Minibinder mutations against an LptE family protein

Target, an LptE family protein: MKRFFTAIMLLCIPVLLQNCKVNYSFTGISTDAETVSIQYFPSVAPLAPPTYSQAFTESLKDIFLQQTNIALVENNGELQFEGEIVGYNNAPVAVQGNEQAALNRLTITVNVRFTNTLNEEDNFEKRFSKFEDYESTASLKQVEDQLIEDINRQLTQDILQNAIGNW

Starting minibinder: SLEMIARTAEELYELYKGEMDEEMRRYAREIVRVLKLLAMVPKKGGPAENFRYLQKRLLRSMIKFYEKILENEAAAAQ

Here is the predicted structure of the unmutated complex.
Amino acid sequence: MKRFFTAIMLLCIPVLLQNCKVNYSFTGISTDAETVSIQYFPSVAPLAPPTYSQAFTESLKDIFLQQTNIALVENNGELQFEGEIVGYNNAPVAVQGNEQAALNRLTITVNVRFTNTLNEEDNFEKRFSKFEDYESTASLKQVEDQLIEDINRQLTQDILQNAIGNW
Amino acid sequence: SLEMIARTAEELYELYKGEMDEEMRRYAREIVRVLKLLAMVPKKGGPAENFRYLQKRLLRSMIKFYEKILENEAAAAQ
């Protein structure tokens, strides 16, 4: 493991030393907001893995970094996100037909409270729910990280579109 | 250059992931993910604050990964 860490450390040193200013073009944003704050989304879903709240919260920040030029700030952004993880459900999806493998479905539901301090008409509190199916012959532990990644991508895209997307 | 760094980091992760426990893999994937975001931000344009945020996040993830190496070595050395 130390060989891996040493290699990564050497790769990252130039990155950590850069002090760049970057002001380039933007695309597809329906808001004038320049800052966004995204609070940690705690979980009230008892079956959610302990790491899921962090993974979802970071995924929401990441889509803003990827698809907007809005600056992330810790608090009091012109756009504000908060909410909770409210559902984490893994259940069989009945597959009819003799001798067919059943599918399982992982469904994740988040409650999002969005505030646009520049335009209160954009404010909402809404639940977002997405799922992925997987072969029942696979254990959830084997595929869970990939399912979470895919579900989080769908959730965060939907949230971004509802908050600042062009309708 | 940042793109090559991110690609090389991803290749290193794929090579070594079998020697990592689950927590180490999560931190290592975070490092790769942050490097990919750092490569993207200058190209799309964006506030310098976002680049600095990602640098801090990269450093934090590297520290967390190293702390896990030390924990695992301490447990093995008993």

Every structure and binding outcome here comes from prediction, and none has been measured.

Candidate 1. After F51Y, the binder is predicted to show about the same affinity as the reference, the best design so far, which at this point is the starting sequence. Phe51, on binder helix 3, only grazes target Gln18, whereas the tyrosine rests against target Cys20. Elsewhere, binder Leu12 loses its packing with target Ala7, and binder Arg33 its packing with target Asp62. The added hydroxyl seems to shuffle contacts without a net return, and the mutation is not kept.

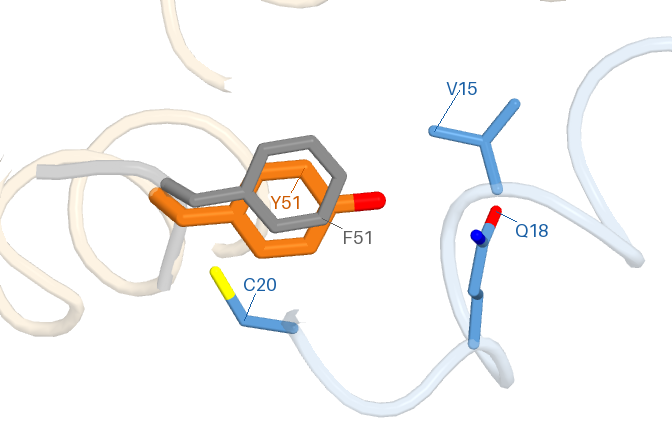
F51Y, with the old side chain in gray, the new one in orange, and target Val15, Gln18 and Cys20 in blue. In every panel, a dashed line is a polar contact in that particular model; the discussion ignores those that don't recur across predictions.

Candidate 2. Grafting P42R onto the reference greatly improves its predicted grip on the target. Pro42, late in binder helix 2, makes only glancing contact with target Val22 and Tyr24. The arginine forms a hydrogen bond to target Gln18, and binder Glu49 comes to lie against target Ala71, although binder Arg33 no longer packs against target Asp62. The new hydrogen bond need not be the cause of the gain. Proline lacks a backbone amide hydrogen and strains a helix, so simply removing it may let this segment sit better. P42R is carried forward in the new reference.

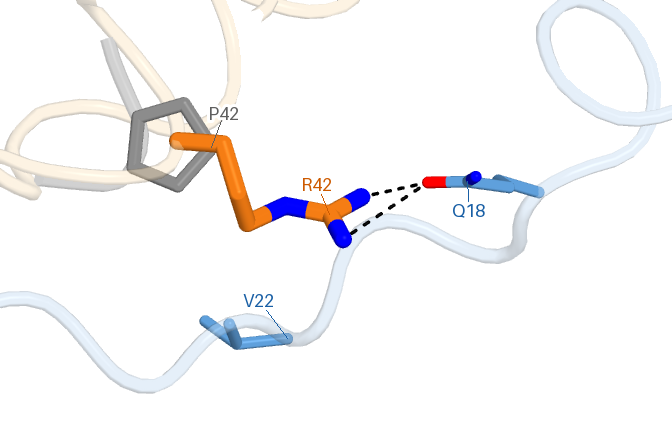
P42R, shown with target Gln18 and Val22.

Candidate 3. Predicted effect on affinity, R57A: strongly detrimental. In the reference, Arg57 on binder helix 3 lies against target Glu58 and forms a salt bridge with target Asp62. Alanine makes no lasting contact with the target, and the contact between binder Glu49 and target Ala71 also goes. This acidic patch appears to need a long, positively charged side chain, and a methyl group offers neither the reach nor the charge. Arg57 stays.

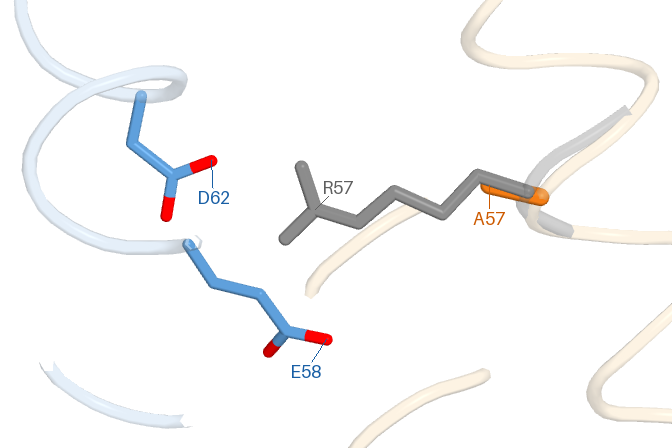
R57A, shown with target Glu58 and Asp62.

Candidate 4. After F65L, the modelled affinity is on a par with that of the reference. Phe65 on binder helix 3 sits against target Phe4 and Phe5, and leucine keeps both partners. Binder Glu73 gains packing with target Lys2, while binder Tyr16 loses touch with target Met1. An aliphatic side chain apparently covers the two target rings about as well as an aromatic one does. With nothing gained, the reference keeps Phe65.

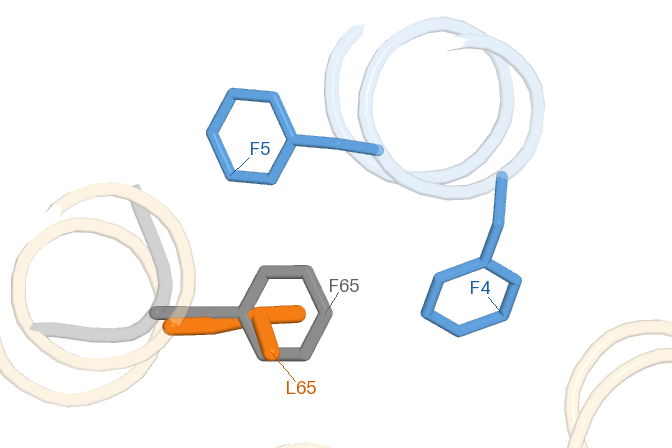
F65L, shown with target Phe4 and Phe5.

Candidate 5. Grafting L37D onto the reference greatly loosens its computed grip on the target. Leu37 on binder helix 2 rests against target Asp62 and Gln66. The aspartate hydrogen-bonds to Gln66 but puts a negative charge close to Asp62. Further away, binder Ala48 picks up target Cys20 and binder Tyr16 loses target Met1. Repulsion between the two carboxylates, together with the lost leucine packing, probably outweighs the new hydrogen bond. The mutation is dropped.

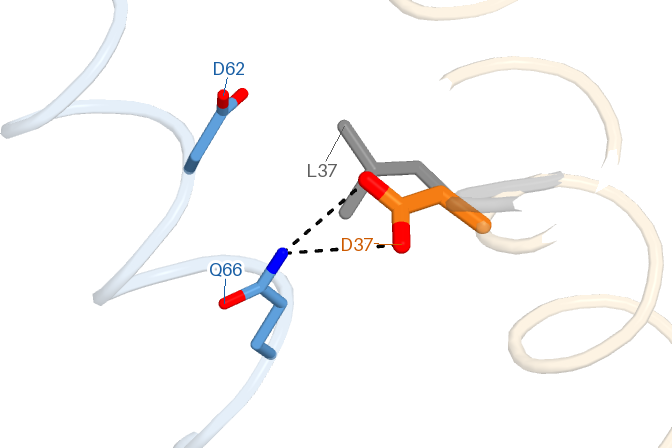
L37D, shown with target Asp62 and Gln66.

Candidate 6. Effect on affinity, L35F: essentially none expected. Leu35 on binder helix 2 contacts Cys12 and Val15 of the target's hydrophobic N-terminal helix, and the larger phenylalanine also reaches target Leu11. The surrounding packing shifts: binder Leu12, Leu38 and Gln55 gain target Ile8, Val15 and Leu16, respectively, while binder Ile31 loses target Ile8 and binder Leu58 loses target Val15 and Leu16. The extra bulk seems to redistribute the packing without improving it, and Leu35 is retained.

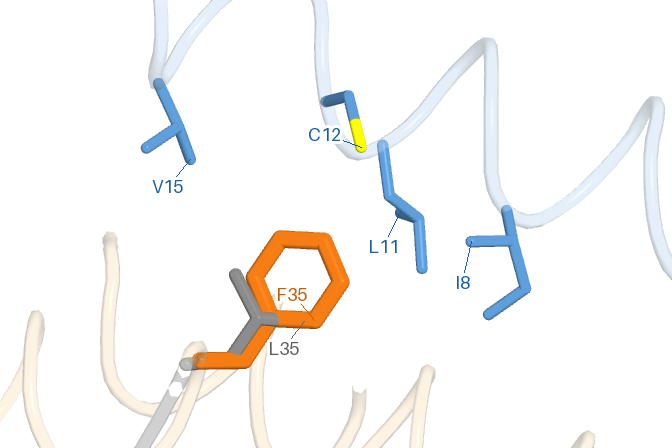
L35F, shown with target Ile8, Leu11, Cys12 and Val15.

Candidate 7. After N50Y, the binder is predicted to show a large loss in affinity relative to the reference. Asn50, early in binder helix 3, lies against target Leu65 and hydrogen-bonds to the backbone of target Ile70 and Leu72. With tyrosine, the binder cannot be placed on the target with any certainty, so its new contacts are unknown. A small amide can both donate and accept hydrogen bonds along an exposed backbone, and a plausible reading is that the bulky ring can neither fit there nor reproduce those bonds. Asn50 stays.

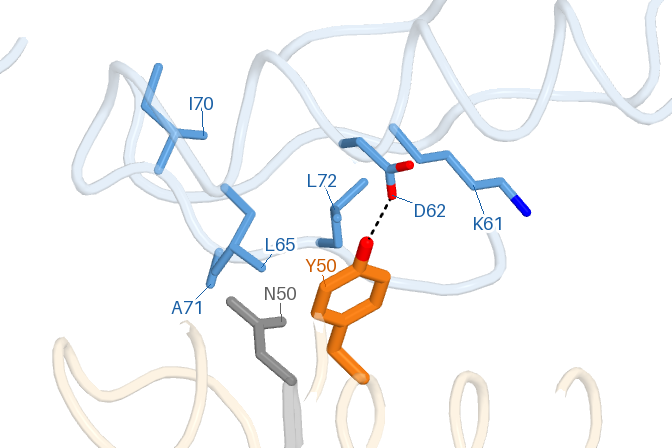
N50Y, shown with target residues including Leu65, Ile70, Ala71 and Leu72.

Candidate 8. Grafting R26F onto the reference improves its modelled grip on the target. Arg26 on binder helix 2 only brushes target Asp145, whereas phenylalanine settles onto target Thr51, Gln54 and Ala55. Nearby, binder Arg25 gains a salt bridge with Asp145, and binder Arg29 packs against that same residue. Binder Glu30 is no longer close to the like charge of target Glu58, though binder Glu22 merely trades one acidic neighbour, target Asp145, for another, Glu144. Binder Glu49 loses target Ala71. The gain probably comes from the ring covering a small uncharged patch, perhaps helped by better charge pairing around it. The reference becomes P42R+R26F.

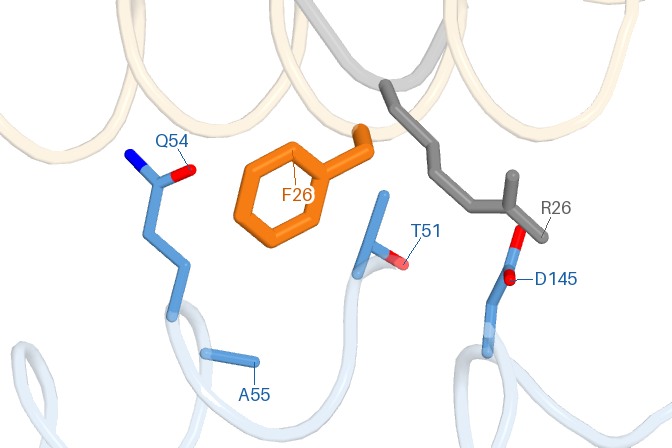
R26F, shown with target Thr51, Gln54, Ala55 and Asp145.

Candidate 9. Effect on affinity, T8E: little or none predicted. Thr8 on binder helix 1 touches target Leu11, and glutamate does too, presumably through the methylene groups below its charge. Binder Leu12 gains contact with target Ile8, while a salt bridge that the reference makes between binder Arg60 and target Glu58 disappears. The position seems to tolerate a charge without profiting from it, and the mutation is not kept.

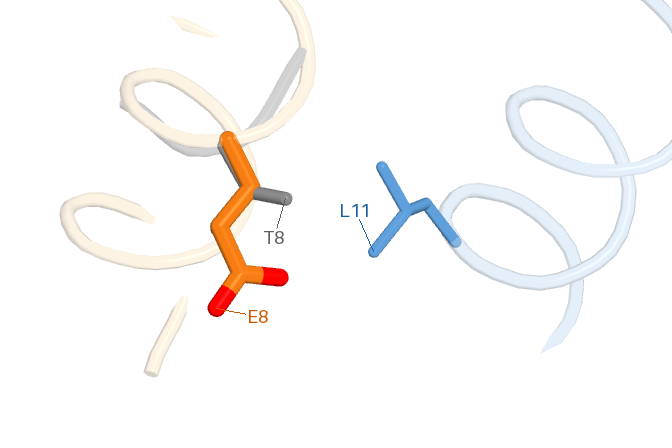
T8E, shown with target Leu11.

Candidate 10. After I69E, the binder is expected to roughly match the reference in affinity. Ile69 on binder helix 3 sits among target Met1, Lys2 and Phe5. Glutamate keeps Met1, gives up Phe5 and hydrogen-bonds to the backbone of Lys2. Binder Tyr16 loses target Met1, and binder Glu73 loses its salt bridge with target Lys2. At this tip of the target chain, a polar contact may make up for some lost hydrophobic packing. The reference is unchanged.

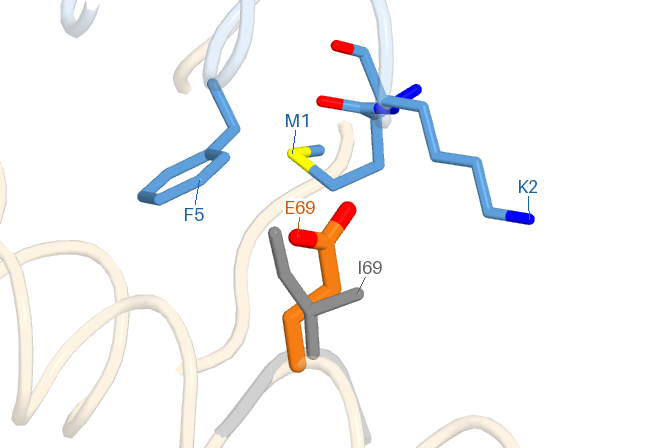
I69E, shown with target Met1, Lys2 and Phe5.

Candidate 11. Grafting R52E onto the reference leaves its predicted grip on the target much as it is. Neither arginine nor glutamate holds a persistent target contact from this position on binder helix 3, which probably explains why a full charge reversal matters so little. The salt bridge from binder Arg60 to target Glu58 is again lost at no evident cost, suggesting that it contributes little. Arg52 is retained.

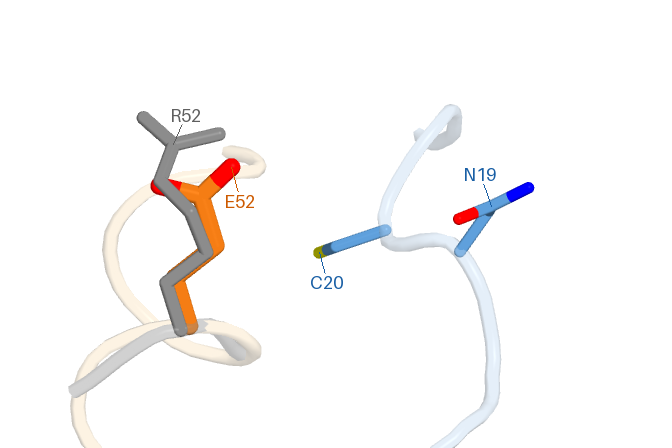
R52E, shown with target Asn19 and Cys20.

Candidate 12. Effect on affinity, M24E: no appreciable change expected. Met24 on binder helix 2 lies against target Met1, which the glutamate hardly reaches. Binder Tyr16 and Glu19 also lose Met1, and binder Ile69 loses target Lys2. Since these contacts can go without a clear penalty, the target's first two residues are probably a minor part of the interface. The mutation is set aside.

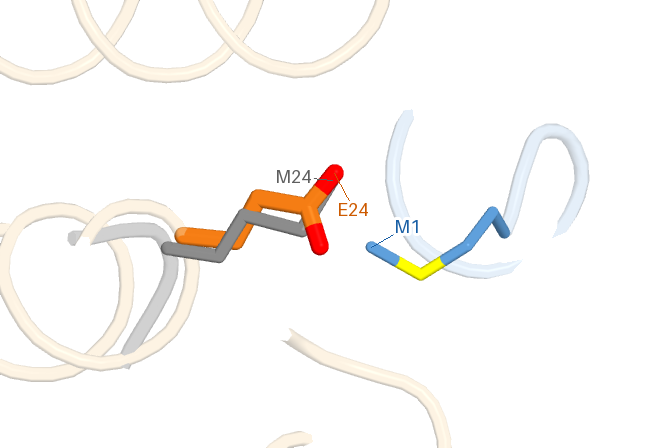
M24E, shown with target Met1.

Candidate 13. After R42V, the computed affinity stays about level with the reference. On binder helix 2, the hydrogen bond from Arg42 to target Gln18 gives way to valine packing against target Cys20, and binder Glu49 regains target Ala71. A short, nonpolar side chain thus serves as well as a long, charged one. The new packing may compensate, but the result also fits the idea that the gain in candidate 2 comes from removing proline. Arg42 stays.

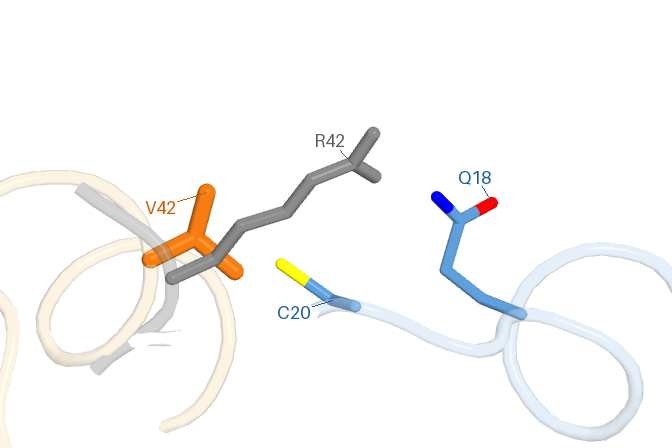
R42V, shown with target Gln18 and Cys20.

Candidate 14. Grafting Y27Q onto the reference loosens its predicted grip on the target. Tyr27 on binder helix 2 only skims target Gln54, and glutamine does the same, so the direct contacts do not explain the loss. The salt bridge between binder Arg25 and target Asp145 does disappear. The aromatic ring might help hold this stretch of the helix in position, but that is conjecture. The mutation is dropped.

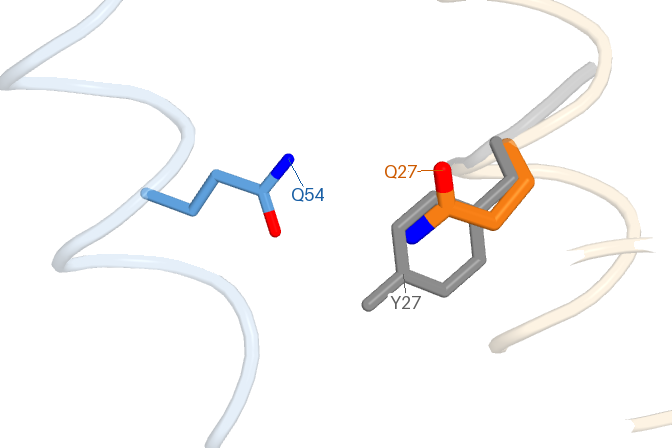
Y27Q, shown with target Gln54.

Candidate 15. Effect on affinity, I69L: essentially none predicted. Leucine at this helix 3 position keeps the binder's contacts with target Met1 and Lys2 but lets go of Phe5, and binder Arg60 again loses its salt bridge with target Glu58. Isoleucine, leucine and glutamate all fare alike here, which suggests that neither side-chain shape nor contact with Phe5 is critical at position 69. Ile69 is retained.

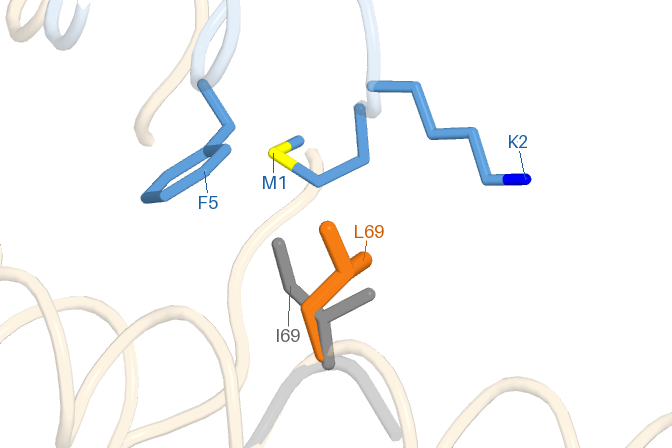
I69L, shown with target Met1, Lys2 and Phe5.

Candidate 16. After Y13W, the binder is predicted to show near parity in affinity with the reference. Tyr13 on binder helix 1 has only marginal contact with target Phe4, and the larger tryptophan gets no better purchase. Binder Arg29 gains a salt bridge with target Glu149 and loses its packing against target Asp145. Position 13 seems too peripheral for a bigger ring to bury useful target surface, and the mutation is not kept.

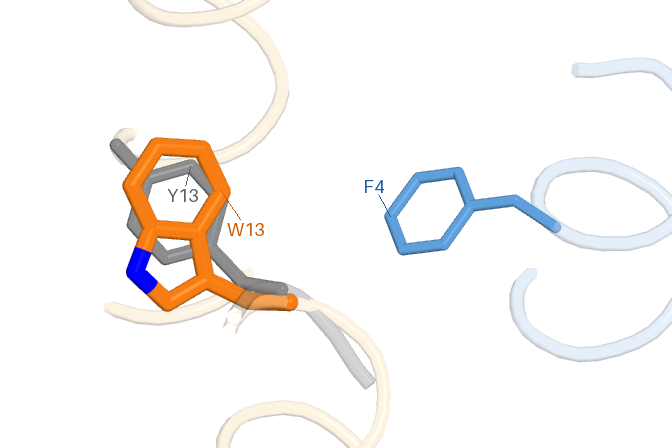
Y13W, shown with target Phe4.

Candidate 17. Grafting R42Q onto the reference leaves its modelled grip on the target essentially unchanged. Binder Arg42 hydrogen-bonds to target Gln18, whereas glutamine merely brushes it, and no new contact appears in compensation. That hydrogen bond therefore looks dispensable. Arginine, valine and glutamine differ widely in chemistry yet perform alike, so the likeliest benefit is what they share and proline lacks, an ordinary backbone near the end of helix 2. The reference keeps Arg42.

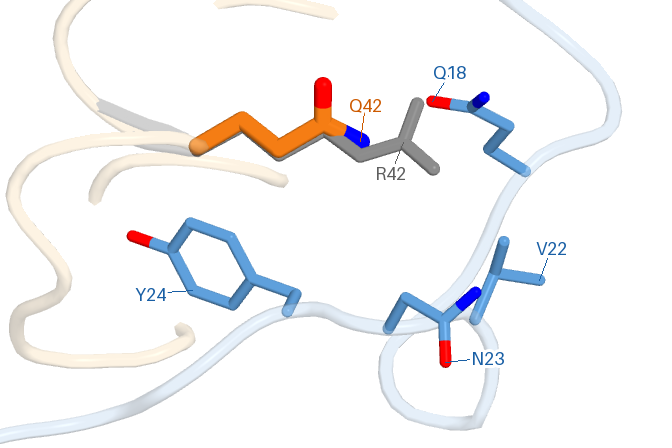
R42Q, shown with target Gln18, Val22, Asn23 and Tyr24.

The best design overall is P42R+R26F. It is predicted to bind far better than the starting minibinder, and its interface is modelled with confidence.

Final sequence: SLEMIARTAEELYELYKGEMDEEMRFYAREIVRVLKLLAMVRKKGGPAENFRYLQKRLLRSMIKFYEKILENEAAAAQ

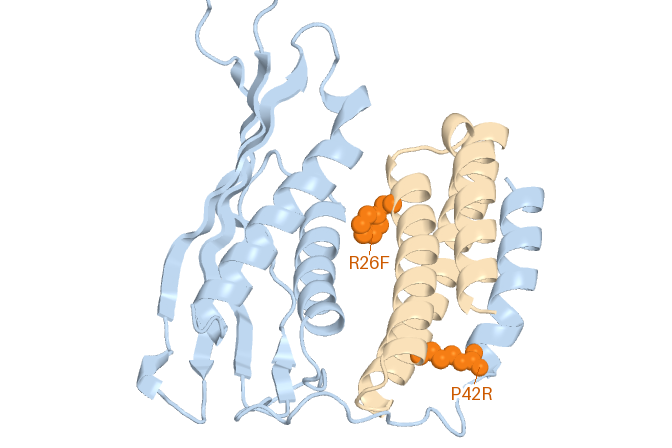
The whole final complex, with the target in pale blue, the binder in pale orange, and the side chains introduced by P42R+R26F as orange spheres.

Against this target, the predictions favor a binder that suits the acidic patch at target Glu58 and Asp62 and the loop that follows it. Three binder positions appear to carry this part of the interface, although each is probed by only one mutation. Position 57 favors a long, positive side chain such as arginine, position 37 an uncharged one such as leucine against target Asp62 and Gln66, and position 50 a small asparagine amide bonded to the backbone of target Ile70 and Leu72. Predicted binding also benefits from phenylalanine at 26, covering target Thr51, Gln54 and Ala55, from keeping tyrosine at 27, and from replacing proline at 42, where arginine, valine and glutamine all serve.

The target's N-terminal helix is met by a largely hydrophobic binder face that includes Leu35, Leu58, Met62 and Phe65. The hydrophobic swaps tried at 35 and 65 bring no predicted gain, and positions 8, 24, 52 and 69 accept even glutamate. The changes the predictions disfavor are a negative charge beside target Asp62, cutting Arg57 back to alanine, a bulky ring at 50, glutamine at 27 and proline at 42.